The starting design is an antibody Fv modelled against a DUF4124 domain-containing protein from Betaproteobacteria, where it sits across a patch of strands and adjoining loops.

Target sequence: MSVFRKCLLLNMLLVVTLSNAEPASWYKWRSKLNAHVTCSQTSPGEGWEQLAQAYLDARCERPKPH

Starting design: VH: EVQLVESGGGLVQPGGSLRLSCAASGFTDSFNVIHWVRQAPGKGLEWVAAILASDGKTYYADSVKGRFTISADTSKNTAYLQMNSLRAEDTAVYYCSRVISAYQDEVWGQGTLVTVSS VL: DIQMTQSPSSLSASVGDRVTITCRASQDIEEFLAWYQQKPGKAPKLLIYSASSRASGVPSRFSGSRSGTDFTLTISSLQPEDFATYYCQQDLRPPFTFGQGTKVEIK

The two are predicted to dock like this:
């Protein structure tokens, strides 16, 4: 069995591991205009600021490990 | 004990100007966000403008953009609404309001009447 | 801009009746809807914030609910002091638009 075939199998494993994507994080957002808070992956709109803690879930209940 | 008081309303001709004041008293937290809301006689509520006093960022309804300017003087705990190029449809009672965010409560003033008429 | 369509524009009801007022947002506003009560000659009073949370001192007969972009204010047992005009307002982002109002008259 040639060294060439072993290199090909290793490349297939690297491609598989590199193609795995991590889900986007969830954050708490606070409105500067009325102090509302929501959990979102993206800005809810003008006047909202992102808080620092990342979360794994859509309810912002499971903090993402540092 | 917490109070907002509007002043500066009156009768003005079309194309004229007025400056409204919203004086805050009895608040224990920092001056933050003041809103202006108006109500034409016999009509519904219309949001007009807001200012975030901490950075001076301002927001306007399309109906007043370019004609009205909201400002704040944090040393006097007072917000202002400069109204220029007034029209008959600007006739309304003008209220100021502020959110007490710790309790999700609001404080409103008594309103000041602006009448734009020949 | 986000438009708020409120219905009915007026209604008459008897003391003790269940009253329902609806408001529809022209786009998704999440739960960021407030309900106000206004009596003649007075400033508006906040009743409900975040679609379903009662403001301080508001009687438990007032409740709010949400289904998508449809919002409902319910008065479970109408009292004489509930004779007023009611407004919804979206407070997700400026301009913070109001519905046109619902006048509640006691028979």
């Amino acid at each position: 069995m040639s060294v060439f075939r072993k290199c090909l199998l290793l490349n297939m494993l690297l491609v598989v591991t590199l193609s795995n994507a991590e889900p986007a994080s969830w954050y708490k957002w606070r409105s500067k205009l009325n102090a509302h808070v929501t959990c979102s992956q993206t800005s809810p709109g003008e006047g909202w600021e992102q808080l620092a803690q990342a979360y794994l879930d859509a309810r912002c209940e499971r903090p993402k490990p540092h | 004990e917490v109070q907002l008081v509007e002043s500066g309303g009156g009768l003005v001709q079309p194309g004229g100007s007025l400056r409204l004041s919203c004086a805050a008293s009895g608040f224990t937290d920092s001056f933050n966000v003041i809103h202006w809301v108006r109500q034409a006689p016999g009509k519904g509520l219309e949001w007009v403008a807001a200012i975030l006093a901490s950075d001076g960022k301002t927001y306007y309804a399309d109906s007043v953009k370019g004609r009205f300017t909201i400002s704040a003087d944090t040393s006097k705990n007072t917000a202002y609404l400069q109204m220029n190029s007034l029209r008959a449809e600007d006739t309304a009672v003008y209220y100021c309001s502020r959110v007490i965010s710790a309790y999700q409560d609001e404080v409103w003033g008594q309103g000041t009447l602006v009448t734009v008429s020949s | 801009d986000i438009q708020m369509t409120q219905s009915p524009s007026s209604l008459s009801a008897s003391v003790g009746d269940r009253v329902t007022i609806t408001c529809r947002a022209s786009q998704d506003i999440e739960e960021f809807l407030a309900w106000y009560q206004q009596k003649p000659g007075k400033a508006p009073k906040l009743l409900i914030y975040s679609a379903s949370s009662r403001a301080s001192g508001v009687p438990s007969r007032f409740s709010g609910s949400r289904s998508g972009t449809d919002f409902t204010l319910t008065i479970s047992s109408l009292q004489p002091e509930d004779f007023a005009t009611y407004y919804c307002q979206q407070d997700l982002r400026p301009p913070f638009t109001f519905g046109q109002g619902t006048k509640v008259e006691i028979k």

All structures and binding effects described here are computed, not measured. Binder residues carry H: (heavy chain) or L: (light chain), target residues have no prefix, and numbering is sequential along each chain.

H:V33, H:Y59, L:P94 and L:F96 surround the target's loop residue L33, while H:L52 lies against K32. L:F32 covers the strand residues H36, T38 and W48. Hydrogen bonds join L:E30 to T38, L:D91 to N34 and H36, and the backbone of L:L92 to W48.

The first variant is H:Y59D + L:D91V + L:P94Y. The original tyrosine touches L33 and E46, the aspartate bonds to N34 and H36, and the proline rests on L33. Applied to this binder, the combination is predicted to be highly detrimental to binding. No reliable pose emerges. Lost polar contacts and crowding near L33 are both plausible, but the substitutions cannot be judged separately.

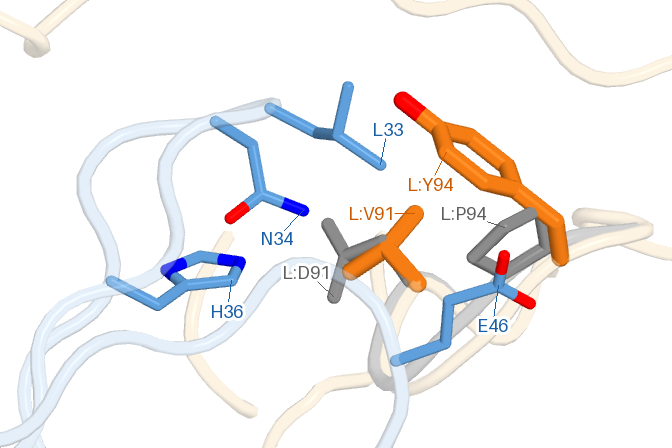
L:D91V and L:P94Y are overlaid on the earlier pose near L33, N34, H36 and E46, with old side chains gray, new ones orange and target residues blue. In every panel, a dashed line is a polar contact in that particular model; the text follows the consensus of the predictions, so the two can differ.

H:Y59R changes only the CDR-H2 tyrosine that lies against L33 and E46. It is likely a major setback. The complex cannot be modelled with confidence. Although arginine could in principle pair with E46, it probably cannot replace the ring's broad contact with L33.

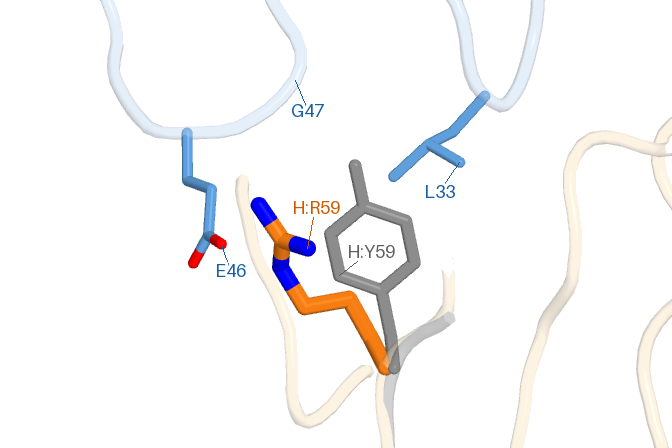
H:Y59R is overlaid on the earlier pose beside L33, E46 and G47.

H:A102G removes a methyl group from a CDR-H3 residue with no stable target contact. Predicted binding goes up, and this variant replaces the starting design as the incumbent. Glycine makes no stable contact either, so contacts do not explain the gain; extra backbone freedom may help the loop settle.

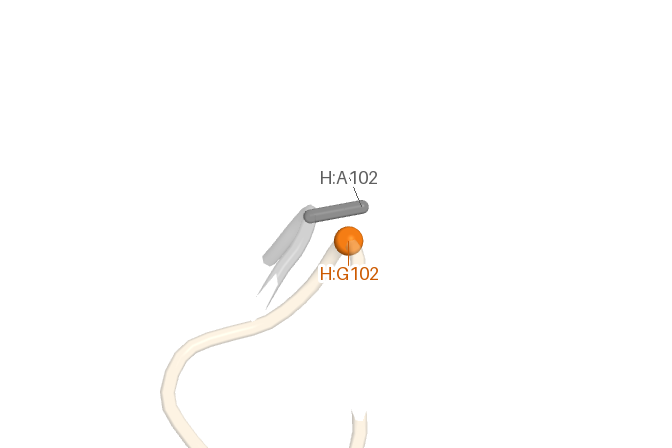
H:A102G is shown with no target residue close enough to draw.

H:L52W puts a large indole in place of the CDR-H2 leucine that touches K32. As a result, modelled affinity decreases, and the incumbent stands. Tryptophan still meets K32. Elsewhere, H:H35 gains a hydrogen bond to the L33 backbone and H:Y59 reaches G47, but L:E30 loses its packing against T38. The added bulk may shift the whole Fv into a poorer fit.

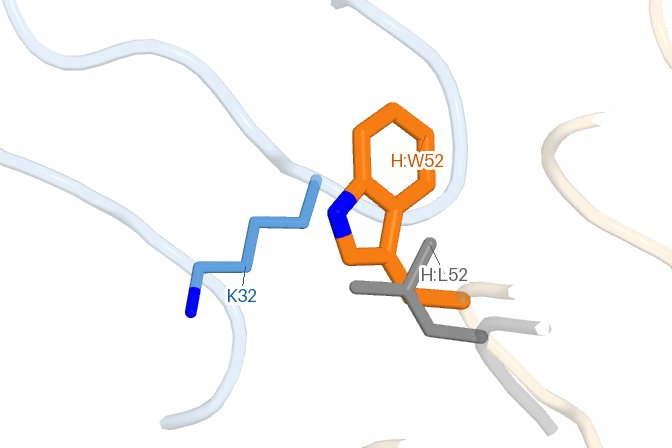
H:L52W is shown beside K32.

L:L92F replaces the CDR-L3 leucine that lies against W48 and bonds to it through the backbone. This substitution strengthens predicted binding and is carried forward. Phenylalanine keeps both interactions and also reaches P44, suggesting that a flat ring covers the nonpolar proline and tryptophan surfaces more fully.

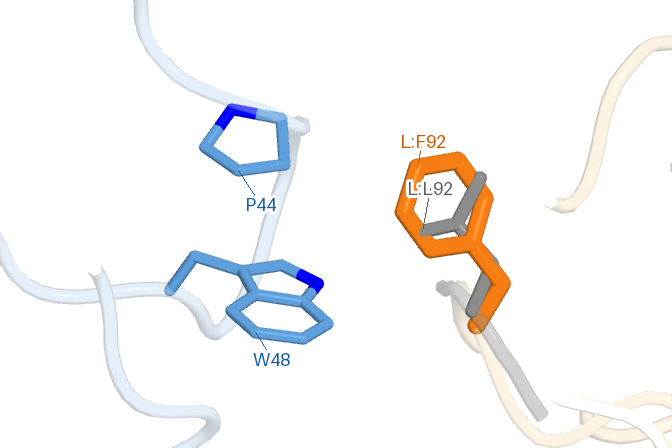
L:L92F is shown with P44 and W48.

L:F32L exchanges the CDR-L1 ring spanning H36, T38 and W48 for a smaller aliphatic group. Its effect is to lower computed affinity sharply, and it is dropped. The variant has no dependable pose. Hydrophobicity alone seems insufficient here, perhaps because the target's histidine and tryptophan favor an aromatic partner.

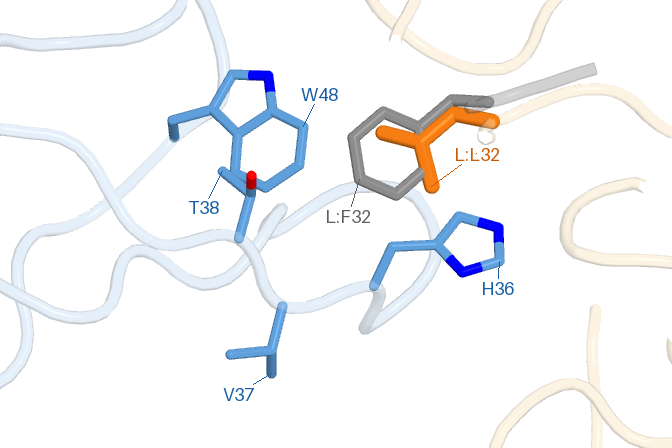
L:F32L is shown with H36, V37, T38 and W48.

Next comes H:F31I + H:Y103T + L:P94V. In the incumbent, H:F31 has no persistent target contact, H:Y103 lies against N34 and H36, and L:P94 touches L33. Together, the substitutions are predicted to benefit binding, and all three enter the incumbent. Neither new heavy-chain residue holds a target contact, and the valine only grazes L33 and E46. The contacts do not account for the improvement, and no single substitution can be credited.

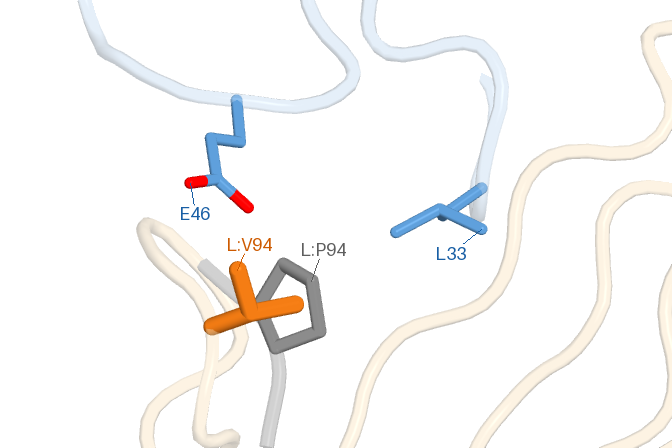
L:P94V is shown near L33 and E46.

H:I100P places proline at a CDR-H3 position that does not consistently touch the target. It is likely a wash and is not retained. Proline is equally uninvolved at the interface, and the loop apparently tolerates its constrained backbone.

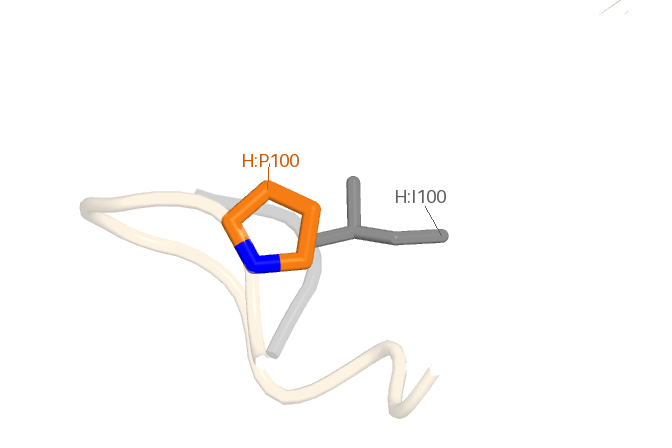
H:I100P is shown with no target residue in drawing range.

H:A50L enlarges a CDR-H2 residue that has no regular contact with the target. Predicted binding goes down steeply, so alanine stays. The new leucine presses against L33, as H:L52 now does too. These added contacts may reflect crowding, with the small alanine having left room for L33 to seat among its other partners.

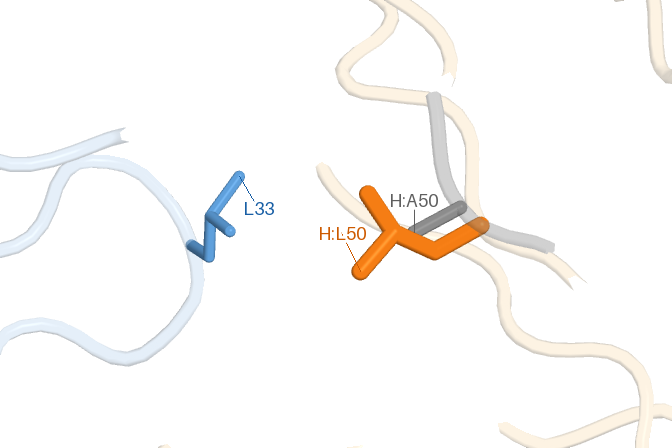
H:A50L is shown beside L33.

H:V33M + L:F32S + L:F96A alters two residues flanking L33, along with the L:F32 ring over H36, T38 and W48. As a result, expected affinity decreases greatly, and the variant is set aside. No trustworthy pose is found. Removing two rings probably strips nonpolar surface from both patches. That would agree with L:F32L, although the individual effects are unresolved.

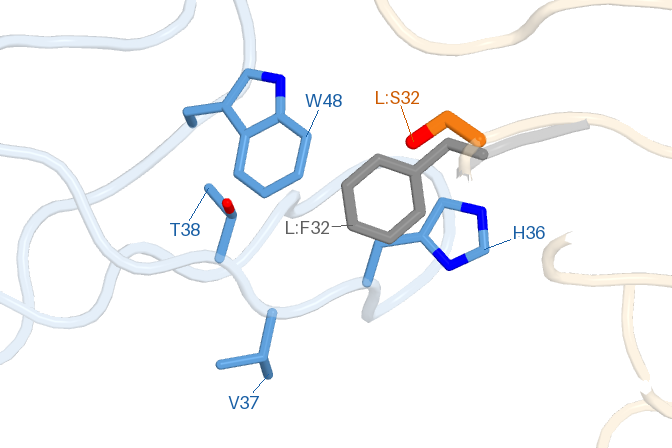
L:F32S is overlaid on the earlier pose with H36, V37, T38 and W48.

L:R93S shortens the CDR-L3 arginine that hydrogen-bonds to the backbone of P44. The substitution leaves predicted binding about as it is, and the incumbent keeps arginine. Serine has no lasting target contact, which suggests that the bond contributes little, perhaps because ordering a long, flexible side chain offsets its benefit.

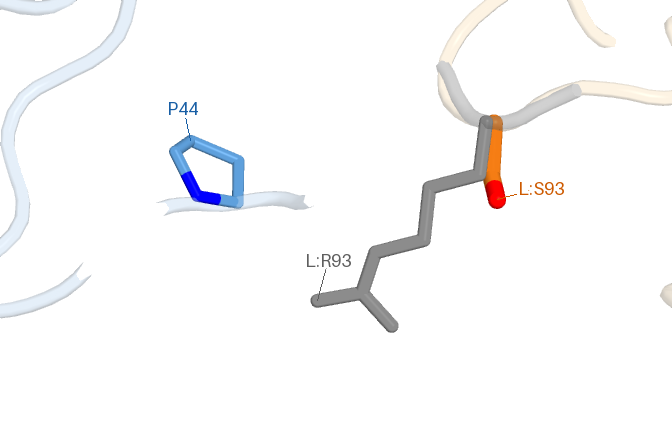
L:R93S is shown near P44.

L:S50R introduces a long, positively charged side chain where a CDR-L2 serine just brushes H36. This keeps computed affinity essentially unchanged and is not adopted. Arginine also only skims H36, consistent with a peripheral position where extra length can extend into solvent.

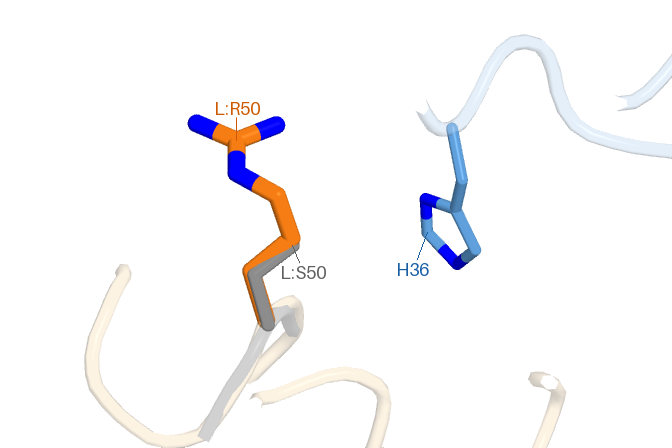
L:S50R is shown near H36.

L:V94S replaces the CDR-L3 valine acquired earlier, which lightly touches L33 and E46. Applied to the incumbent, it is predicted to be detrimental to binding, so valine remains. Serine maintains neither contact. A compact nonpolar group, such as valine or the original proline, probably shelters the edge of L33 better than a hydroxyl does.

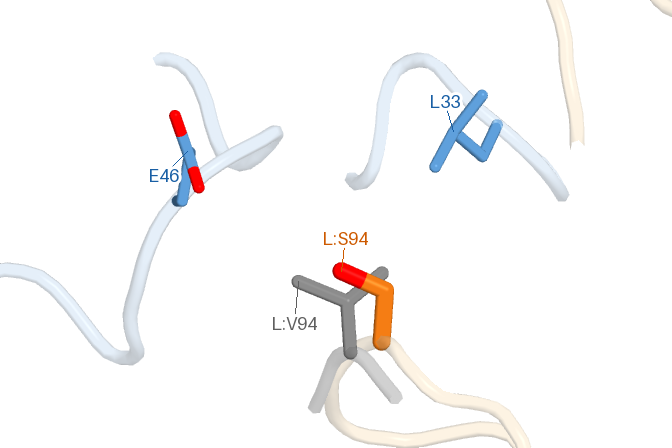
L:V94S is shown with L33 and E46.

L:D91E lengthens the CDR-L3 aspartate that bonds to N34 through its backbone and both bonds to and rests against H36. It is likely neutral for binding, and the incumbent is unchanged. Glutamate preserves the hydrogen bonds but not the packing on H36. Meanwhile, H:H35 gains a bond to the L33 backbone and L:F32 reaches V37. Either acid appears able to partner the histidine, with the small rearrangements balancing out.

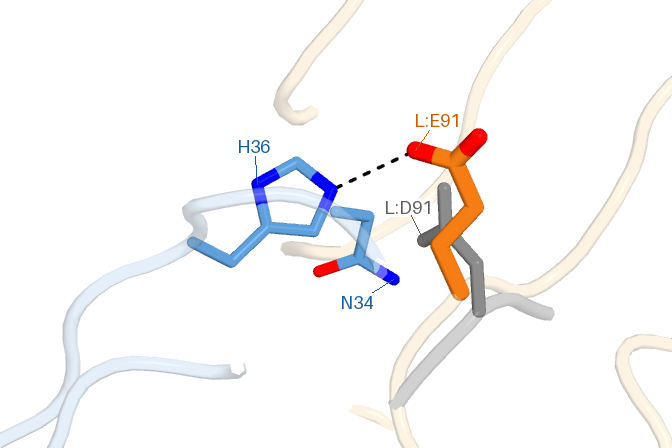
L:D91E is shown with N34 and H36.

H:V33I + L:D91S + L:R93V changes the valine against L33, the aspartate at N34 and H36, and the arginine bonded to P44. Modelled binding goes down markedly, and the variant is not kept. Isoleucine still meets L33, serine retains the hydrogen bonds without the packing on H36, and valine makes only glancing contact with P44. Since L:R93S and L:D91E are tolerated, suspicion falls on the lost charge near H36 or the extra bulk near L33. A branched valine could also disturb CDR-L3, however, and none of these causes is isolated.

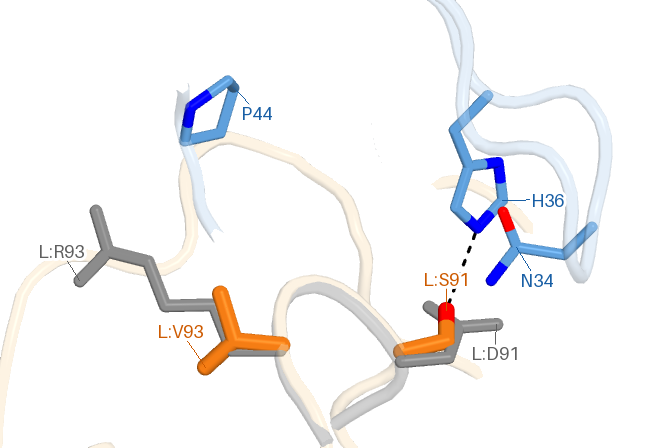
L:D91S and L:R93V are shown with N34, H36 and P44.

The best design overall carries H:F31I + H:A102G + H:Y103T + L:L92F + L:P94V. It is predicted to bind far better than the starting design, with moderate confidence in the modelled interface.

Final design: VH: EVQLVESGGGLVQPGGSLRLSCAASGFTDSINVIHWVRQAPGKGLEWVAAILASDGKTYYADSVKGRFTISADTSKNTAYLQMNSLRAEDTAVYYCSRVISGTQDEVWGQGTLVTVSS VL: DIQMTQSPSSLSASVGDRVTITCRASQDIEEFLAWYQQKPGKAPKLLIYSASSRASGVPSRFSGSRSGTDFTLTISSLQPEDFATYYCQQDFRVPFTFGQGTKVEIK

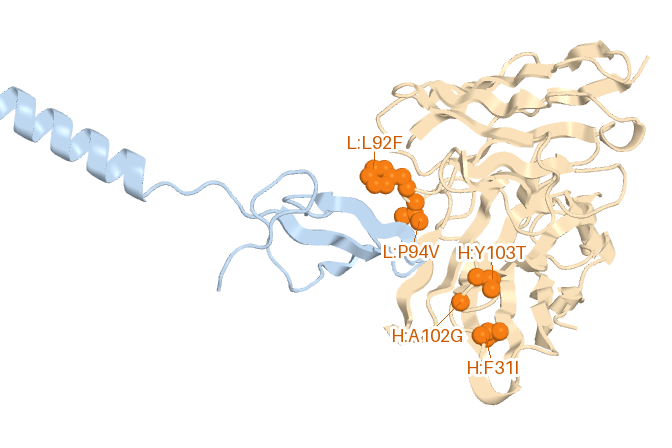
The final complex is shown with the target pale blue, the binder pale orange and the side chains that differ from the start as orange spheres.

Against this target, the predictions favor aromatic coverage of the strand surface and a snug nonpolar enclosure for L33. Phenylalanine is preferred to leucine both at L:32, over H36, T38 and W48, and at L:92, against P44 and W48. Around L33, the favored arrangement keeps H:V33, H:Y59 and L:F96, with a small residue at H:50 and a compact nonpolar one at L:94.

Polar contacts complete the site. Either acid at L:91 bonds to H36 and, through its backbone, to N34, while L:E30 bonds to T38. In the final model, H:D55 forms a salt bridge with K32, which also rests against the medium-sized H:L52. Glycine is favored at H:102 despite making no stable contact, and H:100, L:50 and L:93 each tolerate the single substitution tried.

The predictions argue against removing the rings at L:32 or H:59, adding bulk at H:50 or H:52, and placing serine at L:94. Additional contacts are not enough on their own, since the bulkier residues at H:50 and H:52 both bring new ones while lowering predicted affinity.